The surface this binder covers on beta-phosphoglucomutase from Flavobacteriales is a patch of helices, loops and a short stretch of strand, where charged and polar side chains mix with hydrophobic ones. The binder is a 68-residue minibinder with three helices. Every structure and binding effect described here is inferred by computation, and none is observed in an experiment.

Target sequence, possibly a single domain of the enzyme: MKNIPTFIFDLDGVITNTEQYHYEAWKEISHELEYNLTKNKNEELKGVSRDKCLLKILNWAKIKISDEKFNYLLEKKNKIYLEKISKIDSSNIVNGIYDFITAAKKHDHSIALYSSSKNANYILNKLDLHSFFDAIVDGNSVKFSKPDPEGFSLAAKLTKSNPENCVVFEDSEAGIVAGNKINMTTVGVGNSKKLNVANRVFKEFKEIKFEDFQKC

Starting binder: MDALKIDPDAYRRWFRQFSRIARALRSRADRDALTQEFTAIVQEAFRGGDPEDIDRRMQALLRRFAGR

The two are predicted to dock like this:
């Protein structure tokens, strides 16, 4: 295995500024359930698979629904979300990401994605980012979602990387916990108070310098 | 589905070939088609399809787009 870091990225809120579209879609679904999904509660949905998100919302709303209604709401959320992301372009790439992954590829780092979303391949292709990655793990690739470490473990295996040489970029507590469980270095992007279990936290990705990971 | 059903060495070879071919393609439509079909075969591999059949189909796909 290489001694240089393998970089493993979350998608929403890290590579792309698409987290807002997930929130907007879930807010619409929650409104149908007569529940007001606040931004604070939405923080607990970041990094979580679609079905687990709906389970959390139902629990917060104290509502039980049929399996038929459950599947209907999952499909409805996905349709709303797909409409919102159908118009994304390079302006939706988080500032600093393109420079970072370009430098990492130039210096022969392995780059992987782990997203709880089932739409990750669509988004990366639409943004012309797909070919930068050596492995893409998404909601279709795993049995257990974040905070279970399965997806990060798989990303490490597919890149033939030792977990201790992996650096995780995440905007969610669930994702940070997942990486920590297998001794990856975790870098949070966002609110330092909410992501305080990460090894480092930066407010915005552009504050993270690729040069800080050279000669580790 | 168990993550160990896919051979990491095969996966890495596929991804490297895909990346090389995708970067060389002159048509956006060809790149989109290659990416869509590549993704579908990879997803099938994660679900535990026959490894020899999957590799054969992946190689056929990559050959079809090489040199376009």
């Amino acid at each position: 295995m290489k001694n240089i870091p393998t970089f493993i990225f979350d998608l929403d809120g890290v590579i792309t500024n698409t987290e807002q579209y997930h929130y907007e879609a879930w807010k619409e679904i929650s409104h149908e359930l007569e529940y007001n999904l606040t931004k604070n509660k939405n923080e607990e949905l970041k990094g979580v698979s679609r079905d687990k998100c709906l389970l959390k919302i139902l629990n917060w709303a104290k509502i039980k629904i049929s399996d038929e209604k459950f599947n209907y709401l999952l499909e409805k959320k996905n349709k709303i979300y797909l409409e919102k992301i159908s118009k994304i372009d390079s302006s939706n790439i988080v500032n600093g990401i393109y420079d970072f992954i370009t430098a990492a590829k130039k210096h022969d780092h392995s780059i992987a994605l782990y997203s709880s979303s089932k739409n990750a391949n669509y988004i990366l292709n639409k943004l012309d980012l797909h070919s930068f990655f050596d492995a893409i793990v998404d909601g279709n690739s795993v049995k257990f979602s974040k905070p279970d470490p399965e997806g990060f473990s798989l990303a490490a295996k597919l890149t033939k990387s030792n977990p201790e040489n992996c650096v995780v970029f995440e905007d969610s507590e669930a994702g940070i916990v997942a990486g920590n469980k297998i001794n990856m270095t975790t870098v949070g992007v966002g609110n330092s108070k909410k992501l305080n279990v990460a090894n480092r936290v930066f407010k915005e990705f552009k504050e993270i310098k690729f040069e800080d990971f050279q000669k580790c | 589905m168990d993550a160990l059903k896919i051979d990491p060495d095969a996966y890495r070879r596929w991804f490297r070939q895909f990346s090389r071919i995708a970067r060389a393609l002159r048509s956006r439509a060809d790149r989109d088609a290659l990416t869509q079909e590549f993704t579908a075969i990879v997803q099938e591999a994660f679900r535990g399809g026959d490894p020899e059949d999957i590799d054969r189909r992946m190689q056929a796909l990559l050959r079809r787009f090489a040199g376009r």

The binder's first helix lies against the target around H130 to I136 and reaches to L158 and K160, while its second meets N125, D128 and S141. Each step mutates the reference, meaning the best design so far. Mutations are always in the binder.

## Step 1: M1->L

If the M1->L variant were made, would it lose grip on the target? No, its predicted grip stays about the same. Position 1 is the tip of the binder's opening loop, where neither methionine nor leucine makes lasting contact with the target. The starting design remains the reference.

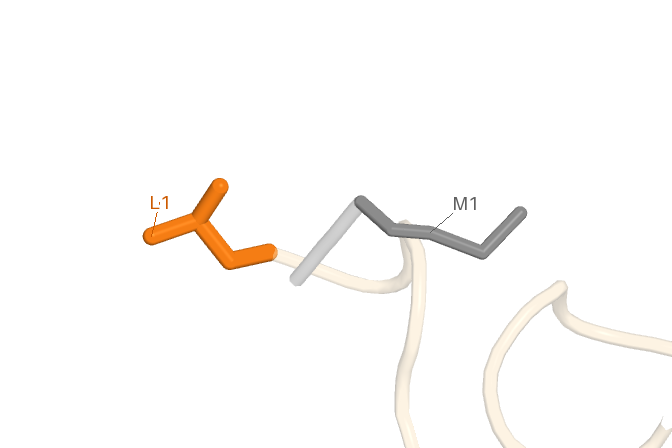
M1->L, with no target residue near enough to draw; close-ups show the old side chain in gray, the new one in orange and target residues in blue. These views use one predicted model apiece and draw its polar contacts as dashes; the text goes by what most predictions agree on, which may be fewer bonds.

## Step 2: F15->W/R31->Y

Which better describes F15->W/R31->Y: a stronger binder than the reference, or a weaker one? A weaker one, by prediction. F15 in helix 1 rests against the target's H130 and F133 through I136, and R31 in helix 2 forms a salt bridge with its D128. The variant cannot be placed reliably on the target. Extra bulk at 15 or lost charge at 31 could be responsible, and neither mutation is kept.

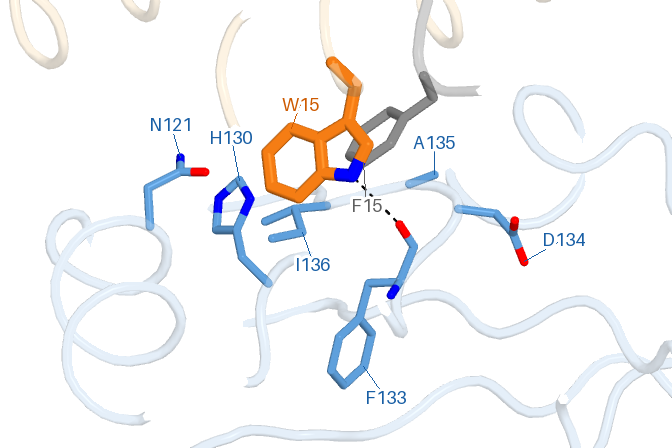
F15->W beside target residues H130 and F133 through I136.

## Step 3: R63->A

What is the net effect on binding of R63->A? A predicted net loss, so the reference stands. Neither side chain at this helix 3 position holds a contact with the target, yet the binder shifts and its R12 comes away from the target's K160. The contacts do not explain how the effect travels that far.

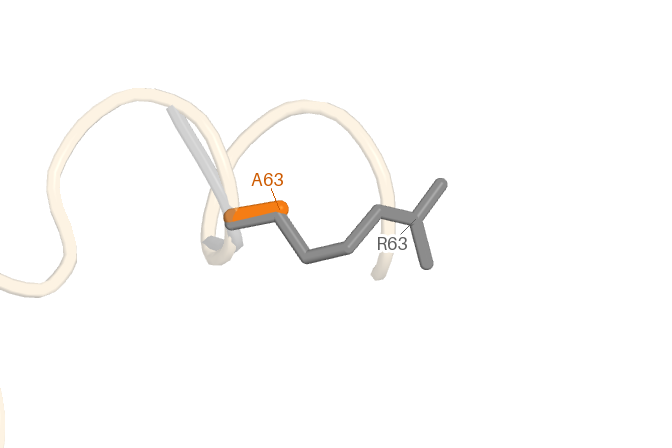
R63->A, with the old binder overlaid on the new pose and no target residue in range.

## Step 4: A3->M/T35->L

Would A3->M/T35->L lose its hold on the target? No, the modelled hold is about the same. Position 3 in the opening loop stays free of the target. In helix 2, T35 leans on the target's N125, and the longer leucine reaches N121 too. The wider contact brings no evident benefit, and the reference is unchanged.

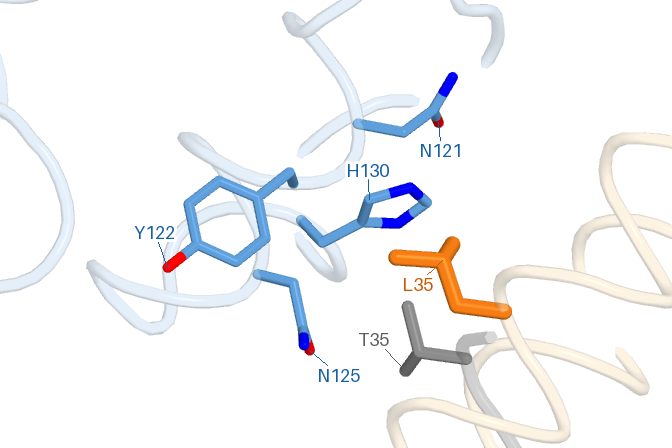
T35->L near target residues N121, Y122, N125 and H130.

## Step 5: D9->N/T35->V

Is D9->N/T35->V a stronger binder than the reference, or a weaker one? It is predicted to be stronger, and becomes the reference. In helix 1, D9's salt bridge with the target's K160 gives way to a glancing contact from neutral asparagine. The binder's L4 also leaves the target's K157. Valine, shaped like threonine but with a methyl for the hydroxyl, rests on the target's N121 as well as N125. A snugger fit there may outweigh the losses, but the two mutations cannot be credited separately.

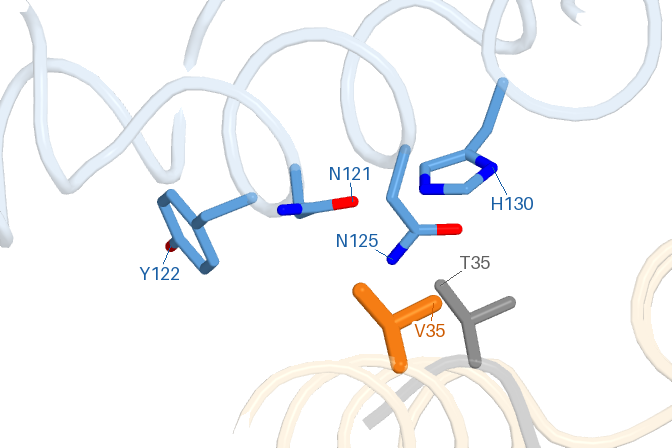
T35->V near target residues N121, Y122, N125 and H130.

## Step 6: P8->V

What does P8->V do to binding overall? It has essentially no computed effect and is not kept. P8 in helix 1 only grazes the target's K157 and L158, whereas valine settles against L158 and K160. The binder's R12 loses its own contact with L158, so the gain and loss may cancel.

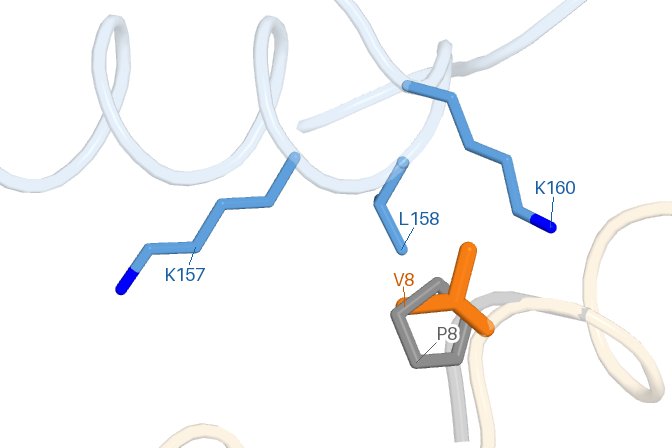
P8->V beside target residues K157, L158 and K160.

## Step 7: M1->L

If M1->L were made in the present reference, would its grip loosen? Yes, the predicted grip loosens, and methionine stays. Leucine now finds the target's F144, where methionine has no settled partner, while the binder's R12 loses L158. That same loss comes with no penalty in step 6, so the contacts leave the result unexplained. A mutation that is neutral in one design need not be neutral in the next.

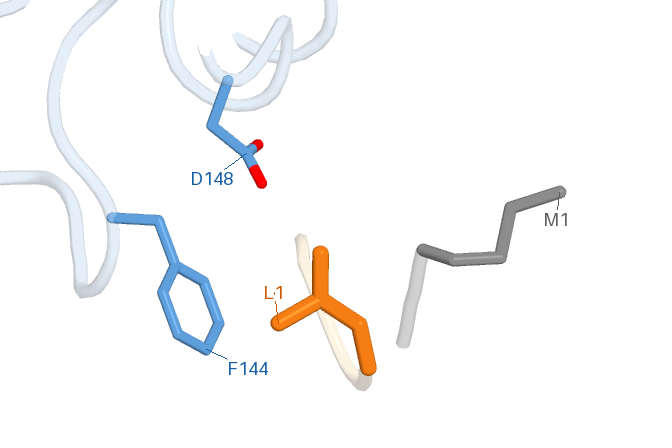
M1->L near target residues F144 and D148, with the old binder overlaid on the new pose.

## Step 8: F15->R

Does F15->R make a stronger binder or a weaker one? A far stronger one in the prediction, and it is the new reference. Phenylalanine can only lie against the target's H130 and F133 through I136. Arginine instead hydrogen bonds to the backbone of H130 and F133. This suggests that the loop offers carbonyl oxygens that a long, positively charged donor can satisfy and a plain ring cannot. The binder's S19 also gains a hydrogen bond to the backbone of the target's S131, and its M1 meets the target's E150.

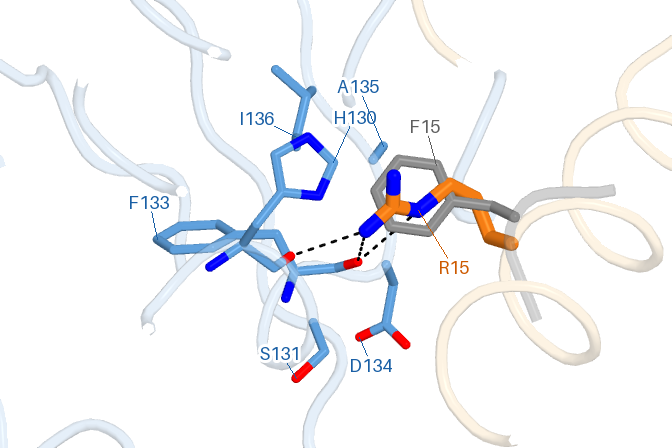
F15->R among target residues H130, S131 and F133 through I136.

## Step 9: R15->Q/S19->H

What is the net effect of R15->Q/S19->H? A large predicted loss of binding, and both are dropped. Glutamine, shorter and uncharged, loses arginine's backbone hydrogen bonds and only brushes the target's F133 and D134. A turn along helix 1, histidine leans on the target's S131 without serine's hydrogen bond. Losing these links to the loop is the likely cause, though each mutation's share is unknown.

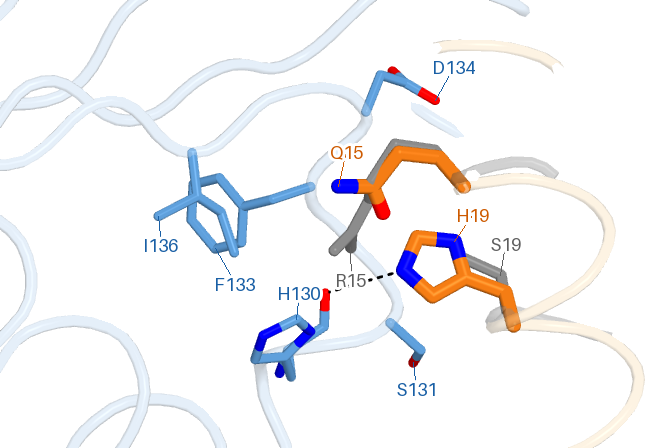
R15->Q/S19->H beside target residues H130, S131, F133, D134 and I136.

## Step 10: M1->F/F46->M

Would M1->F/F46->M lose grip? No, it is expected to hold about as well, and the reference stays. Phenylalanine at the binder's tip spreads from the target's E150 onto P149 and S153. In helix 2, methionine keeps F46's contacts with the target's S141 and L154 but misses L158. These changes may offset each other, or both may matter little.

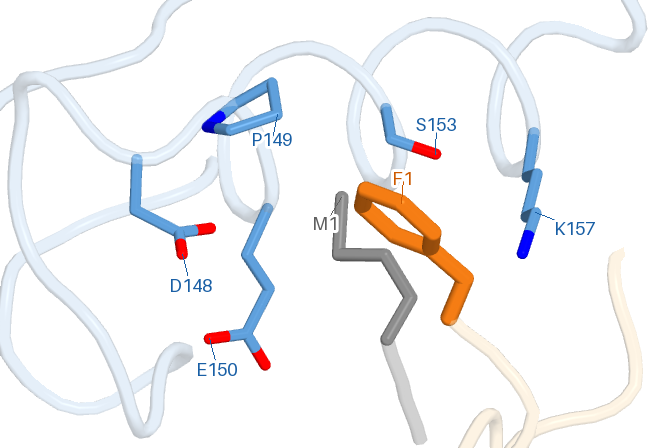
M1->F near target residues D148, P149, E150, S153 and K157.

## Step 11: Y11->M

Which describes Y11->M better, stronger or weaker? Far weaker, as computed, so tyrosine stays. Y11 in helix 1 sets its ring against the target's A135 and L158 and hydrogen bonds to the backbone of I136 in the strand. Methionine has neither ring nor hydroxyl, and the variant has no dependable position on the target. Tyrosine appears to be an anchor, though this swap cannot separate its shape from its hydrogen bond.

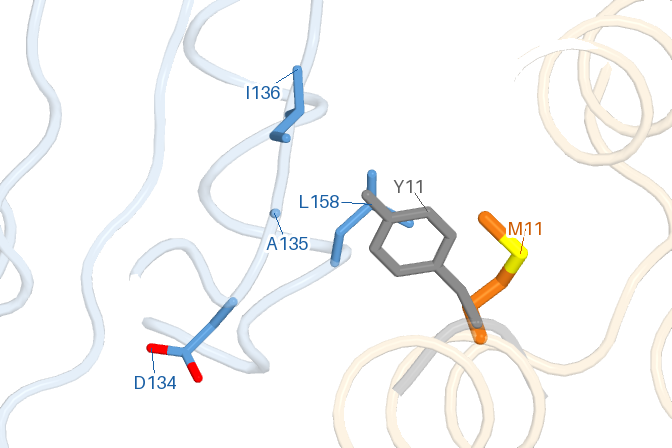
Y11->M near target residues D134, A135, I136 and L158, with the variant overlaid on the earlier design's pose.

## Step 12: R15->K/F46->I

How does binding change on balance with R15->K/F46->I? The prediction is a net loss, and neither is kept. Lysine preserves the hydrogen bonds to the backbone of the target's H130 and F133 and touches D134, but the binder's S19 loses its bond to S131. Isoleucine keeps the target's S141 and L154 and gives up L158. Lysine's compact amine may be an imperfect stand-in for arginine's broad guanidinium group, or the cost may lie at 46.

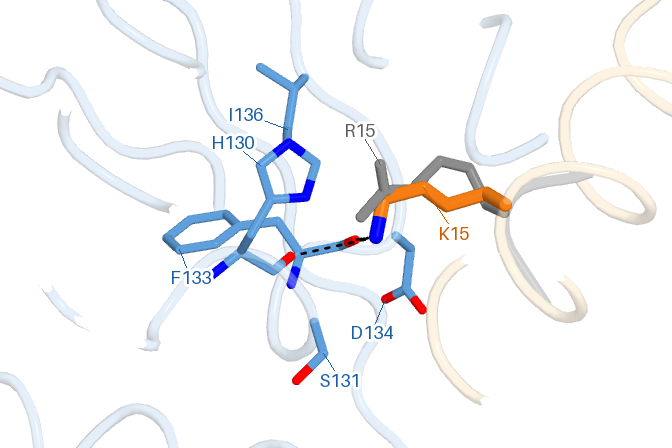
R15->K among target residues H130, S131, F133, D134 and I136.

## Step 13: R15->H/F46->I

Would R15->H/F46->I lose grip on the target? Yes, its predicted grip loosens greatly, and the reference stands. Histidine bonds to the target's F133 backbone and touches D134, but loses the bond to H130. Isoleucine again misses L158, while the binder's M1 and S19 lose their links to the target's E150 and S131. This variant differs from that of step 12 only at 15, so histidine appears to suit the site less than lysine, perhaps because it is shorter and mostly neutral.

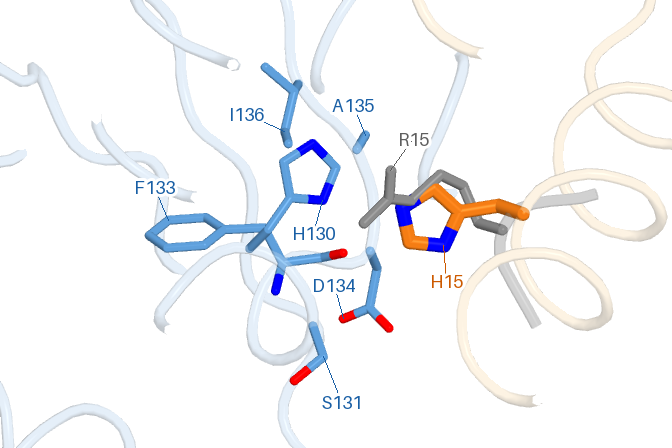
R15->H among target residues H130, S131 and F133 through I136.

## Step 14: G49->A/E52->A

Is G49->A/E52->A the stronger binder or the weaker? Neither; it is predicted to bind about equally. G49 lies in the loop before helix 3, and E52 in that helix. Neither position engages the target before or after, which fits the outcome. The reference is unchanged.

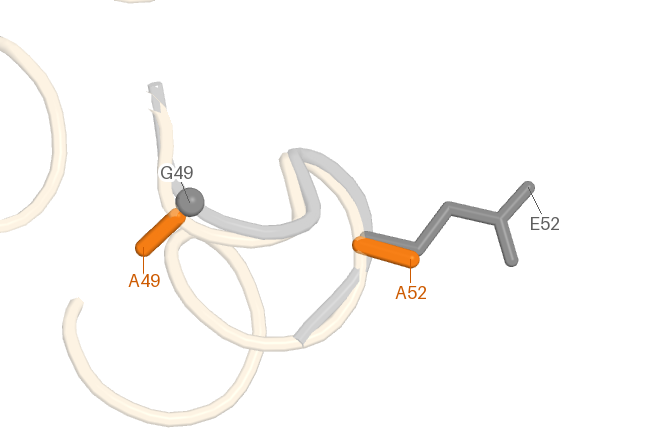
G49->A/E52->A, with no target residue near enough to draw.

## Step 15: N9->D/S19->A

What is the net effect of N9->D/S19->A? A predicted gain in binding, and both go into the reference. N9, which by now hydrogen bonds to the target's K160, returns to aspartate and restores the salt bridge. Alanine gives up serine's backbone bond and only skims the target's S131, while the binder's F18 moves onto that residue. Either the charge pairing or the new packing could account for the gain, and S19's hydrogen bond appears dispensable.

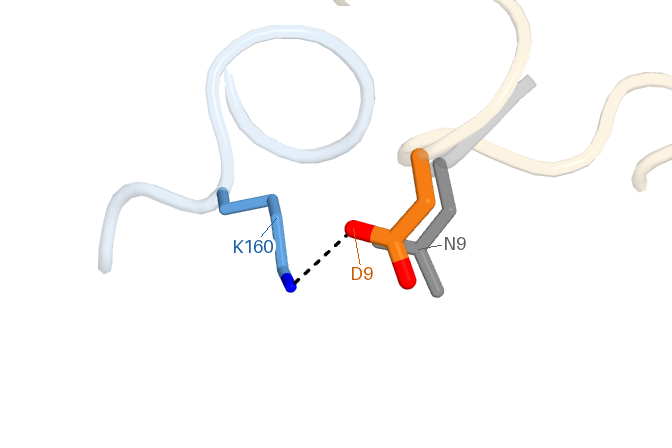
N9->D beside target residue K160.

## Step 16: R15->W

If R15->W were made, would the binder lose its hold? Yes, the modelled hold is far looser, and arginine stays. Tryptophan covers the target's H130, F133, D134 and I136 but makes none of arginine's backbone hydrogen bonds, and the binder's F18 leaves S131. As a lone mutation, it supports the inference from step 8 that polar bonding is worth more here than aromatic bulk.

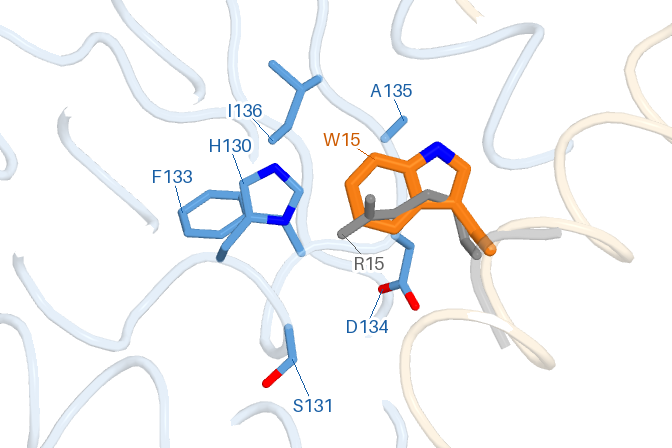
R15->W among target residues H130, S131 and F133 through I136.

## Step 17: L4->F/R15->Y

Is L4->F/R15->Y stronger or weaker than the reference? Far weaker by prediction, and it is dropped. In the opening loop, L4 is back on the target's K157, and phenylalanine extends that contact to E150, S153 and L154. Tyrosine keeps a bond to the target's H130 backbone but merely rests on F133, D134 and I136. The binder's P8 and D9 gain packing on K157 and K160, while its F18, V35 and T39 lose the target's S131, H130 and N121, respectively. Losing arginine is the likely cause, although L4->F may contribute.

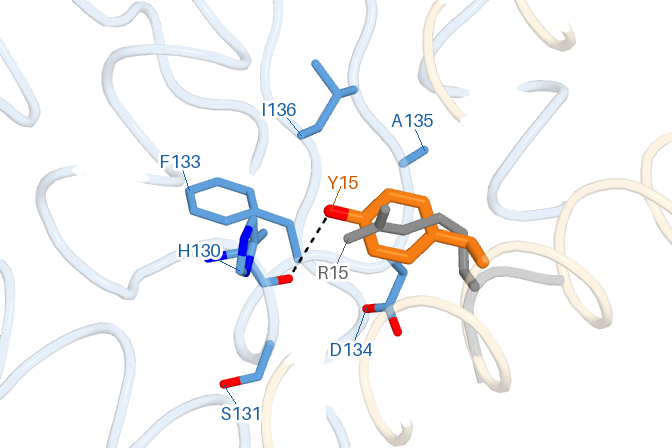
R15->Y among target residues H130, S131 and F133 through I136.

## What this target wants

The best design comes from step 15 and carries F15->R/S19->A/T35->V relative to the start. It is predicted to bind far better than the starting design, with a confidently modelled interface.

Final binder: MDALKIDPDAYRRWRRQFARIARALRSRADRDALVQEFTAIVQEAFRGGDPEDIDRRMQALLRRFAGR

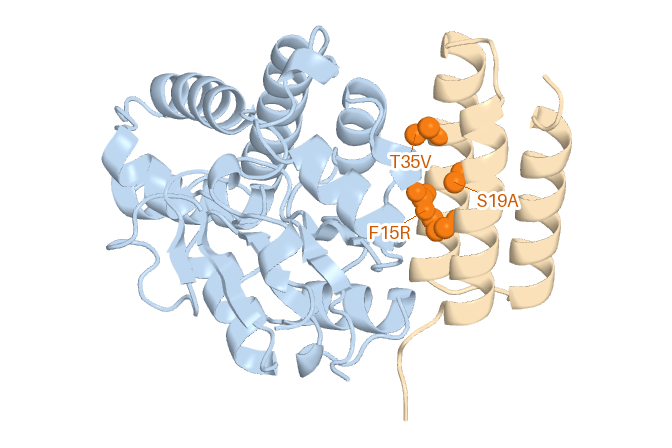
The final complex, with the target in pale blue, the binder in pale orange and side chains that differ from the start as orange spheres.

The predictions favor two anchors on the binder's first helix. Position 11 wants tyrosine, lying on the target's A135 and L158 and bonding to the I136 backbone. Position 15 wants a long, positively charged donor for the backbone of H130 and F133, with arginine the best tried.

Around these, the favored design has aspartate at 9 facing the target's K160, alanine at 19 with F18 against S131, and compact valine at 35 on N125 and H130. The mutations giving these residues are tested only in pairs, so their individual worth is less certain. Helix 2 also keeps R28 and R31 paired with the target's D128, D32 and T39 hydrogen bonded to N125 and N121, and F46 against S141, L154 and L158.

The predictions argue against methionine at 11, aromatic rings or shorter neutral residues at 15, and alanine at 63, even though that position is off the interface. They give no reason to add hydrophobic bulk at the binder's N-terminal end, where extra contacts never come with a predicted gain in the variants that enlarge a side chain.